Comparing nanobody variants against a HAD superfamily hydrolase

The target is a putative HAD superfamily hydrolase from Haloferacaceae: MAAIYVDLDGTLLQYERSFADIFDDACAAVGIDATDEYQQYHLERFFERFTAFDDDPYLAAARDFCREYGLDVDPAVFRDARVEKERAATTVAPNVYDALDTLSTDYALGVLSNGVGYVQRGKLDAHGLTDRFDAIVVSHDVGAMKPDSRLFAVAEDRLPADEHVYVGDSAEDDIDGAVDAGWARTVHVVSDTATCSECRADLHVTPSEFDRIGEVL

The starting nanobody, numbered sequentially along its chain, is: QVQLVETGGGLVQPGGSLRLSCTASGFTFTYYSDNWVRQAPGKGLEWLSSIFSNGGRTTYADSVKGRFTISRDNAKNTLYLQMNSLQPDDTAVYFCARLGISESGSYSLYWGQGTQVTVSS

Predicted starting complex, target first:
């Protein structure tokens, strides 16, 4: 029996706004006139906190940002806006829901994502996806990120199975990570399948072809 | 195939200096930060320093501020860490790491294999 793990960002969800746009939208929501300096500083603080596996890099970066520039904004309010704008920037292809429902009849389904737990779960909730998964494994809940095999090992423990399958959008984090962890099958979700000529995936699909991921089984 | 490769580790006496290098290849990120992180024996990861891809601000953990200097040579696609006034507590495996934003809008973190630095008389 197999368990199928699916990445979130870029796989289940697609982004319609850039990371810079999401920052600008969050600033606007709380009355801050965004600047390139603000974006750069905030991103740098977020990366530091994220790399260090801070429990909440979104809040920690918001605190650093508001303090550095003396902004008269509650950091928690900015954090909430930033998280909301990230979530609002995502979409789900229509065929994802039916594909998951079909696969769930024969397979355990999980999410395996680099990110922060409440943020990633919030995105799943907003799209009605949470209840379709038997496990949700997020890097910052564990203290390891893809392609680190420790994260894949946690995923294996959460959904024990004879074979594990991974569906993701990154040739390095997702595909190489899963292969190096000894997972049986991999599916690469990519906007241009020609860019995957050198990756180790067993199947390559576009986001609109998500319903084909079961072909790897 | 993306890759980060650290070099320059070794044995040094207390008060000495070392320069670590990290060569990056295969990356296509528009926005990213390069980071130095260390892991002392039996301890967790400790972030040390960051430099943003556009040549922006450098940042440092308090434990190394004033002693360590992060820099980049874009022509060589190489990140450096100049470490001065080294003490036994600086003994660790030192990793470079690149955190970037993928074209899909997700964060991706890549690590090198690490290089051992030992500060001992």

All structures and binding outcomes here are computed, and none is measured.

Is a candidate changing the binder's isoleucine 101 to leucine predicted to retain less affinity than the starting design?

Result: No, it holds more. Both side chains at this CDR3 position lie against target Phe19 and Phe47, so leucine's branching may simply fit those rings better. The candidate becomes the baseline, the best design so far, on which further changes are made.

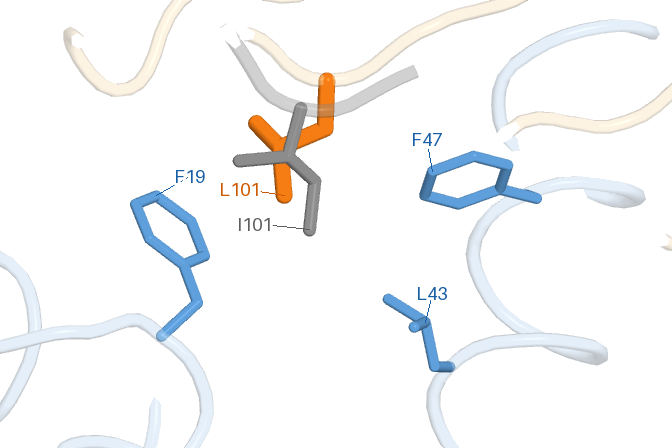
Isoleucine 101 to leucine, with the old side chain gray, the new one orange, and target Phe19, Leu43 and Phe47 blue. Each close-up shows one of several predicted models, with close polar atoms joined by dashes; only those that persist from model to model count as bonds in the text.

Does changing tyrosine 31 to isoleucine, serine 106 to asparagine and tyrosine 107 to phenylalanine give a stronger predicted binder than the baseline?

Result: Yes, stronger. In CDR1, residue 31 moves from target Leu43 to Phe47. In CDR3, Asn106 adds a hydrogen bond to target Asp169, while Phe107 stays among target Phe19, Phe46, Phe47 and Phe50, an oily cluster that may prefer a ring without a hydroxyl. This comparison cannot divide the credit, and all three changes carry forward.

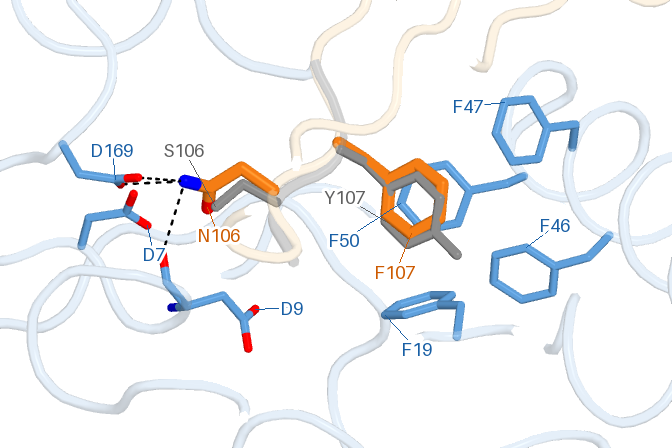
Tyrosine 107 to phenylalanine and serine 106 to asparagine, with target Asp9, Phe19, Phe46, Phe47, Phe50 and Asp169.

Claim: changing leucine 109 to tryptophan leaves predicted binding about equal to the baseline's. True or false?

Result: False; it is far worse. Leu109 in CDR3 rests against target Phe53 and Met145, where tryptophan may be too bulky, though the candidate cannot be placed reliably. Leucine stays.

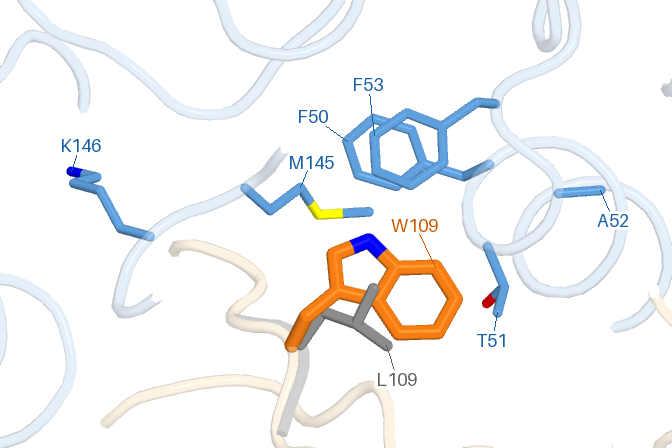
Leucine 109 to tryptophan, laid onto the baseline's pose, with target Phe53, Met145 and Lys146.

Can you tell whether changing leucine 99 to histidine and leucine 101 to phenylalanine improves predicted binding?

Result: Binding declines sharply. Between them, these CDR3 leucines cover target Phe19, Phe47, Phe50 and Met145. Histidine's polarity or phenylalanine's size could disturb that fit, but there is no dependable model of this complex. Neither change is kept.

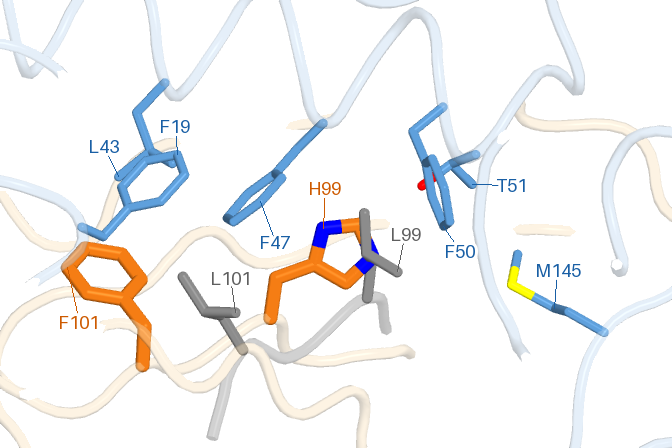
Leucine 99 to histidine and leucine 101 to phenylalanine, with target Phe19, Phe47, Phe50 and Met145.

Is a candidate changing asparagine 106 to serine predicted to bind more strongly?

Result: Yes, it appears to. Serine keeps the hydrogen bonds to target Asp169 and the Asp9 backbone with less bulk, and binder Asn54 gains one to target Gln40. This becomes the baseline, and it suggests that the earlier gain came from Ile31, Phe107 or both.

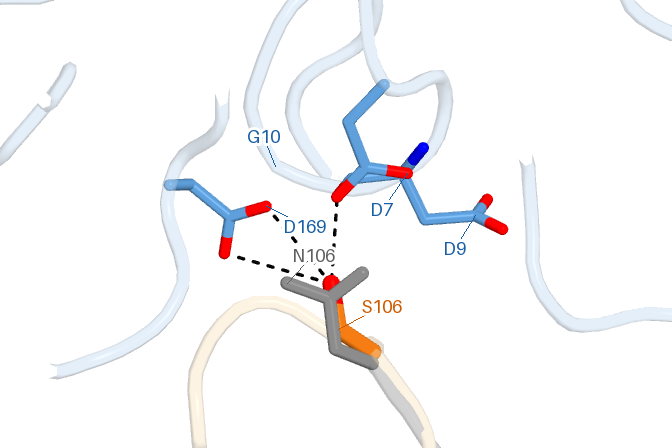
Asparagine 106 to serine, with target Asp7, Asp9, Gly10 and Asp169.

Is modelled complex formation favored or disfavored by changing serine 33 to threonine and serine 106 to aspartate?

Result: Strongly disfavored. Residue 33 in CDR1 still touches target Phe47, but Asp106 gives up serine's hydrogen bonds and puts a negative charge beside target Asp169. Repulsion is a likely cause, although threonine may contribute. The baseline stands.

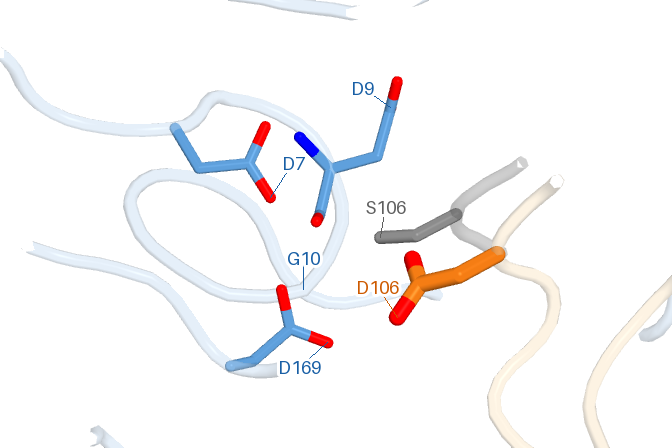
Serine 106 to aspartate, with target Asp7, Asp9, Gly10 and Asp169.

Does a candidate changing glycine 55 to asparagine, arginine 57 to lysine and serine 108 to methionine retain less predicted affinity?

Result: Yes, much less. In CDR2, Asn55 gains a hydrogen bond to target Glu44, and residue 57 moves there from target Tyr41. Met108 in CDR3 presses on target Ser170 and Asp173, where serine only grazed the surface. However, CDR3 loses hydrophobic contacts and the backbone hydrogen bond from Leu109 to target Lys146, which may outweigh the gains. All three changes are dropped.

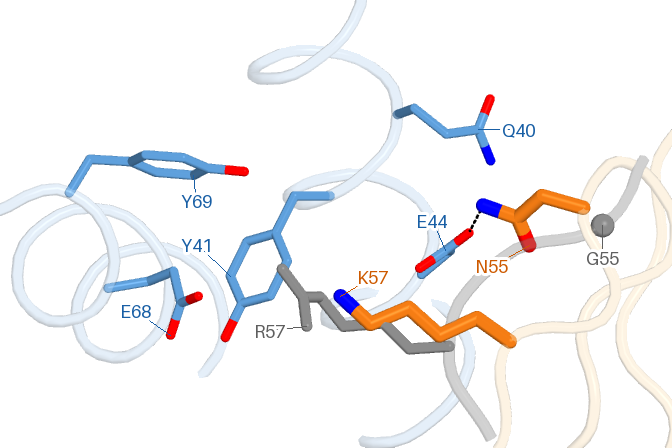
Arginine 57 to lysine and glycine 55 to asparagine, with target Gln40, Tyr41 and Glu44.

Does changing serine 50 to glycine, leucine 101 to glycine and serine 108 to threonine make a stronger predicted binder?

Result: No, a far weaker one. None of the new residues holds a steady contact, the nanobody shifts, and its Ile31, Ser33 and Phe52 leave target Phe47. Both replaced serines made only glancing contact, so losing leucine's side chain is the likeliest explanation. The baseline is unchanged.

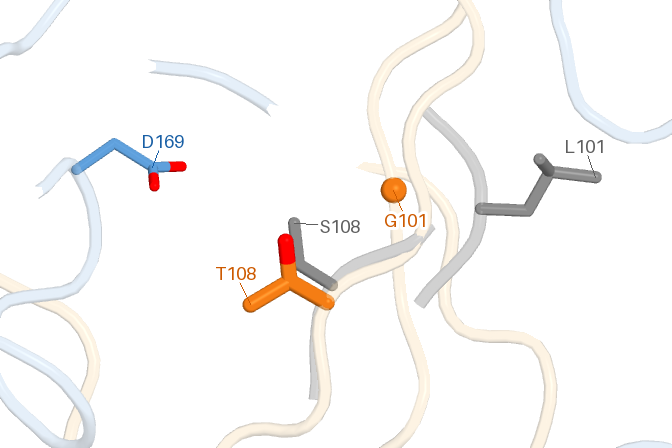
Serine 108 to threonine and leucine 101 to glycine, with target Asp169 and the old binder laid onto the new pose.

Claim: a candidate changing serine 104 to tyrosine is expected to bind about as well as the baseline. True or false?

Result: False; it fares much worse. Ser104 in CDR3 hydrogen bonds to target Asp169, whereas tyrosine lies against target Arg17 and Ser18. Binder Ser106 also loses its bond to that aspartate, suggesting that the large ring unsettles the loop. Serine stays.

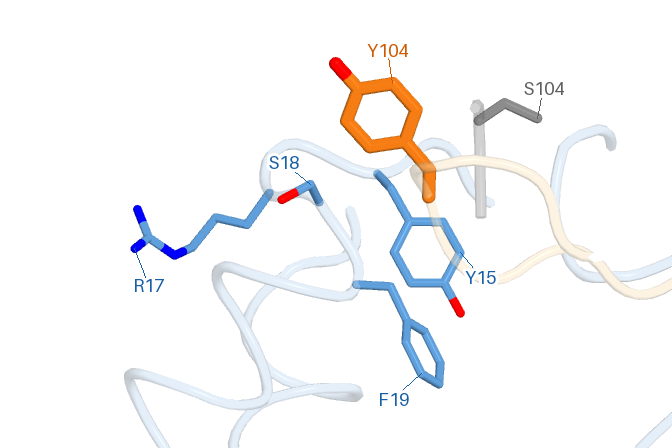
Serine 104 to tyrosine, with target Arg17 and Ser18 and the old binder laid onto the new pose.

Would you say predicted binding improves on changing serine 104 to alanine, serine 106 to aspartate and tyrosine 110 to arginine?

Result: No, it declines steeply. The hydrogen bonds from both serines disappear, and Asp106 faces like charges on target Asp7 and Asp169, again suggesting repulsion. Further along CDR3, residue 110 keeps target Pro147 but loses Asp173. Any of these could matter, and none of the changes is kept.

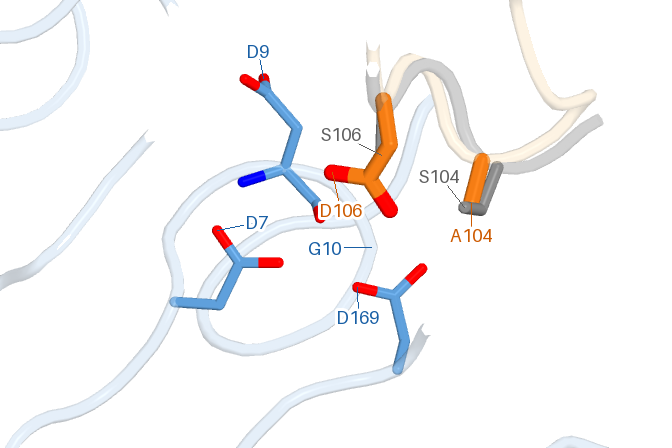
Serine 106 to aspartate and serine 104 to alanine, with target Asp7, Asp9 and Asp169.

Is a candidate changing serine 33 to valine and asparagine 35 to alanine predicted to bind more strongly?

Result: No, it appears far weaker. In the baseline's CDR1, Ser33 meets target Phe47 and Asn35 brushes target Thr51. The candidate yields no trustworthy arrangement, so contacts cannot explain the loss. The baseline holds.

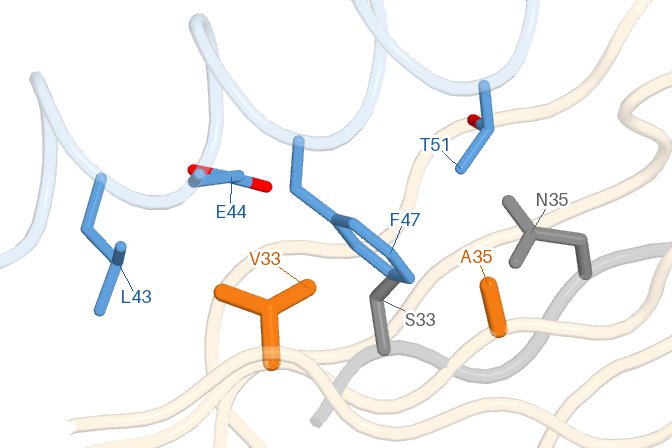
Serine 33 to valine and asparagine 35 to alanine, with target Phe47 and Thr51.

Does changing leucine 101 to phenylalanine, serine 106 to asparagine and phenylalanine 107 to leucine favor or disfavor the modelled complex?

Result: It is heavily disfavored. The nanobody shifts, and Leu107 keeps only Phe47 of the target's aromatic cluster, also losing a backbone hydrogen bond to target Asn114. Phe101 trades target Phe47 for Leu43, and Asn106 exchanges serine's hydrogen bonds for contact with target Tyr15. Poorer filling of the cluster plausibly contributes. These changes are set aside.

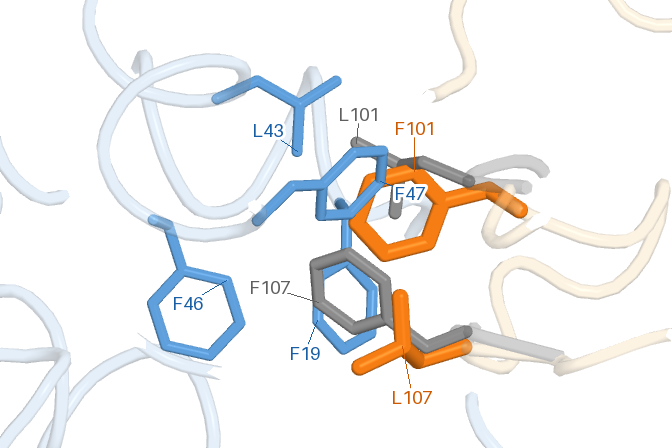
Phenylalanine 107 to leucine and leucine 101 to phenylalanine, with target Phe19, Leu43, Phe46 and Phe47 and the old binder laid onto the new pose.

Does a candidate changing asparagine 54 to glutamate and arginine 57 to leucine retain less computed affinity?

Result: No, it holds more. Glu54 preserves the hydrogen bond to target Gln40 and also nestles against it, while Leu57 keeps target Tyr41 and adds Glu44. A closer fit of CDR2 along this helix may explain the gain. Both changes enter the baseline, their separate effects unknown.

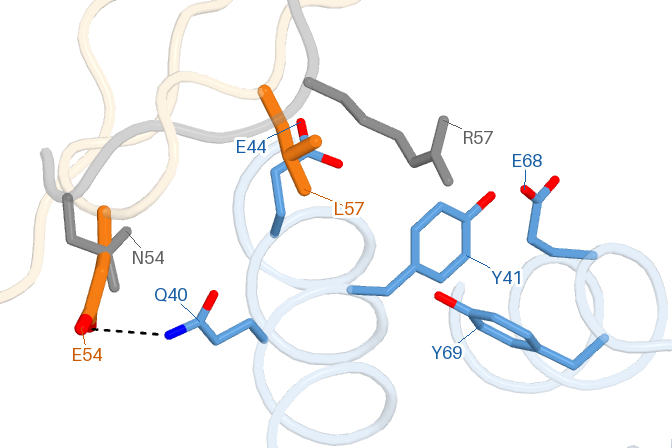
Arginine 57 to leucine and asparagine 54 to glutamate, with target Gln40, Tyr41 and Glu44.

Is a candidate changing serine 108 to tryptophan a stronger predicted binder?

Result: No, weaker. Serine touches target Asp173, and tryptophan additionally reaches target Lys146, Ser170 and Asp174. Yet binder Val2 and Tyr110 both lose target Glu172, so the ring may gain its contacts at their expense. Serine remains.

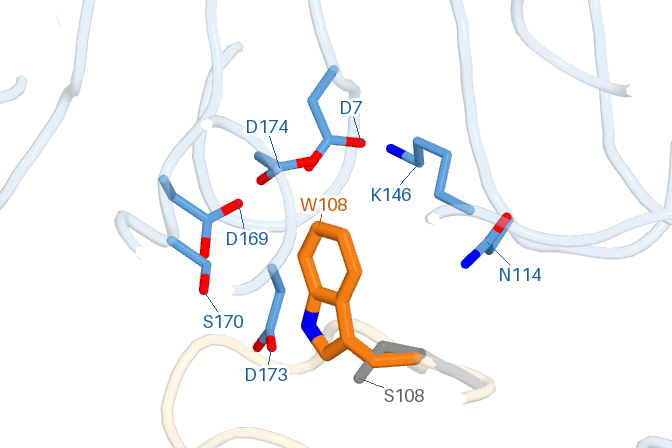
Serine 108 to tryptophan, with target Lys146, Ser170, Asp173 and Asp174.

Claim: changing leucine 101 to aspartate leaves predicted binding about the same. True or false?

Result: False; it is far worse. Leucine sits against target Phe19 and Phe47, whereas aspartate only skims target Phe19 and Ala20, and the nanobody shifts. A short, charged side chain probably suits this oily patch poorly. Leucine is retained.

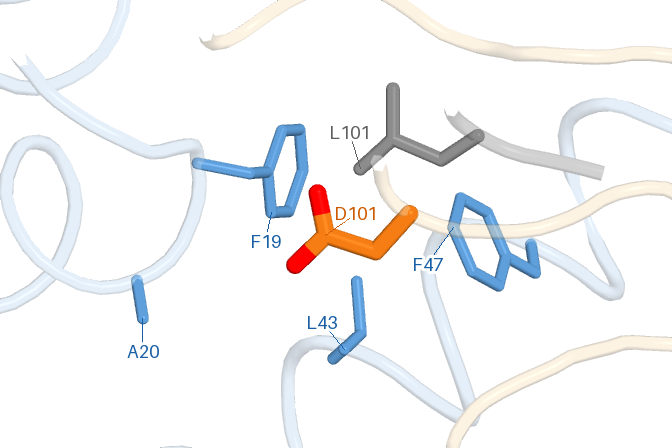
Leucine 101 to aspartate, with target Phe19, Ala20, Leu43 and Phe47.

The best design overall carries Ile31, Glu54, Leu57, Leu101 and Phe107. It has a confidently modelled interface and is predicted to bind far better than the start: QVQLVETGGGLVQPGGSLRLSCTASGFTFTIYSDNWVRQAPGKGLEWLSSIFSEGGLTTYADSVKGRFTISRDNAKNTLYLQMNSLQPDDTAVYFCARLGLSESGSFSLYWGQGTQVTVSS

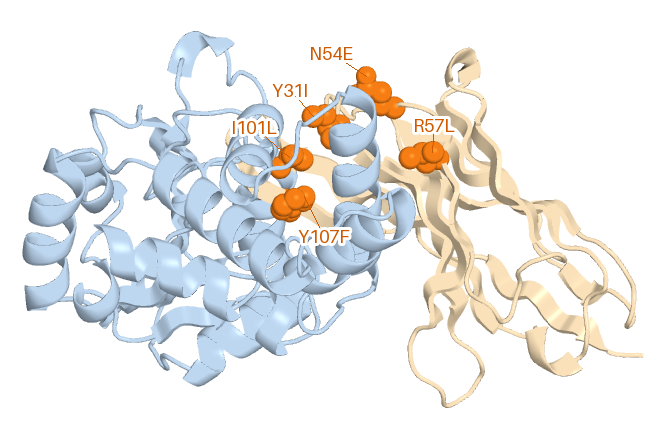
The final complex, with the target pale blue, the binder pale orange and side chains that differ from the start as orange spheres.

What, then, does this target want from a binder? The predictions favor hydrophobic side chains on its Phe19, Phe46, Phe47, Phe50, Phe53 and Met145, supplied by binder Phe107 and leucines 99, 101 and 109, with Ile31, Ser33 and Phe52 gathered around target Phe47. Near target Asp9 and Asp169, they favor small, neutral hydrogen bond donors, the binder's Ser104 and Ser106. Along the target helix bearing Gln40, Tyr41 and Glu44, they favor binder Glu54 and Leu57 as a pair.

On the binder, the predictions argue against aspartate at 101 and probably 106, and against large rings at 104, 108 and 109. Extra contacts seem to offer little when they come at the cost of existing packing and hydrogen bonds.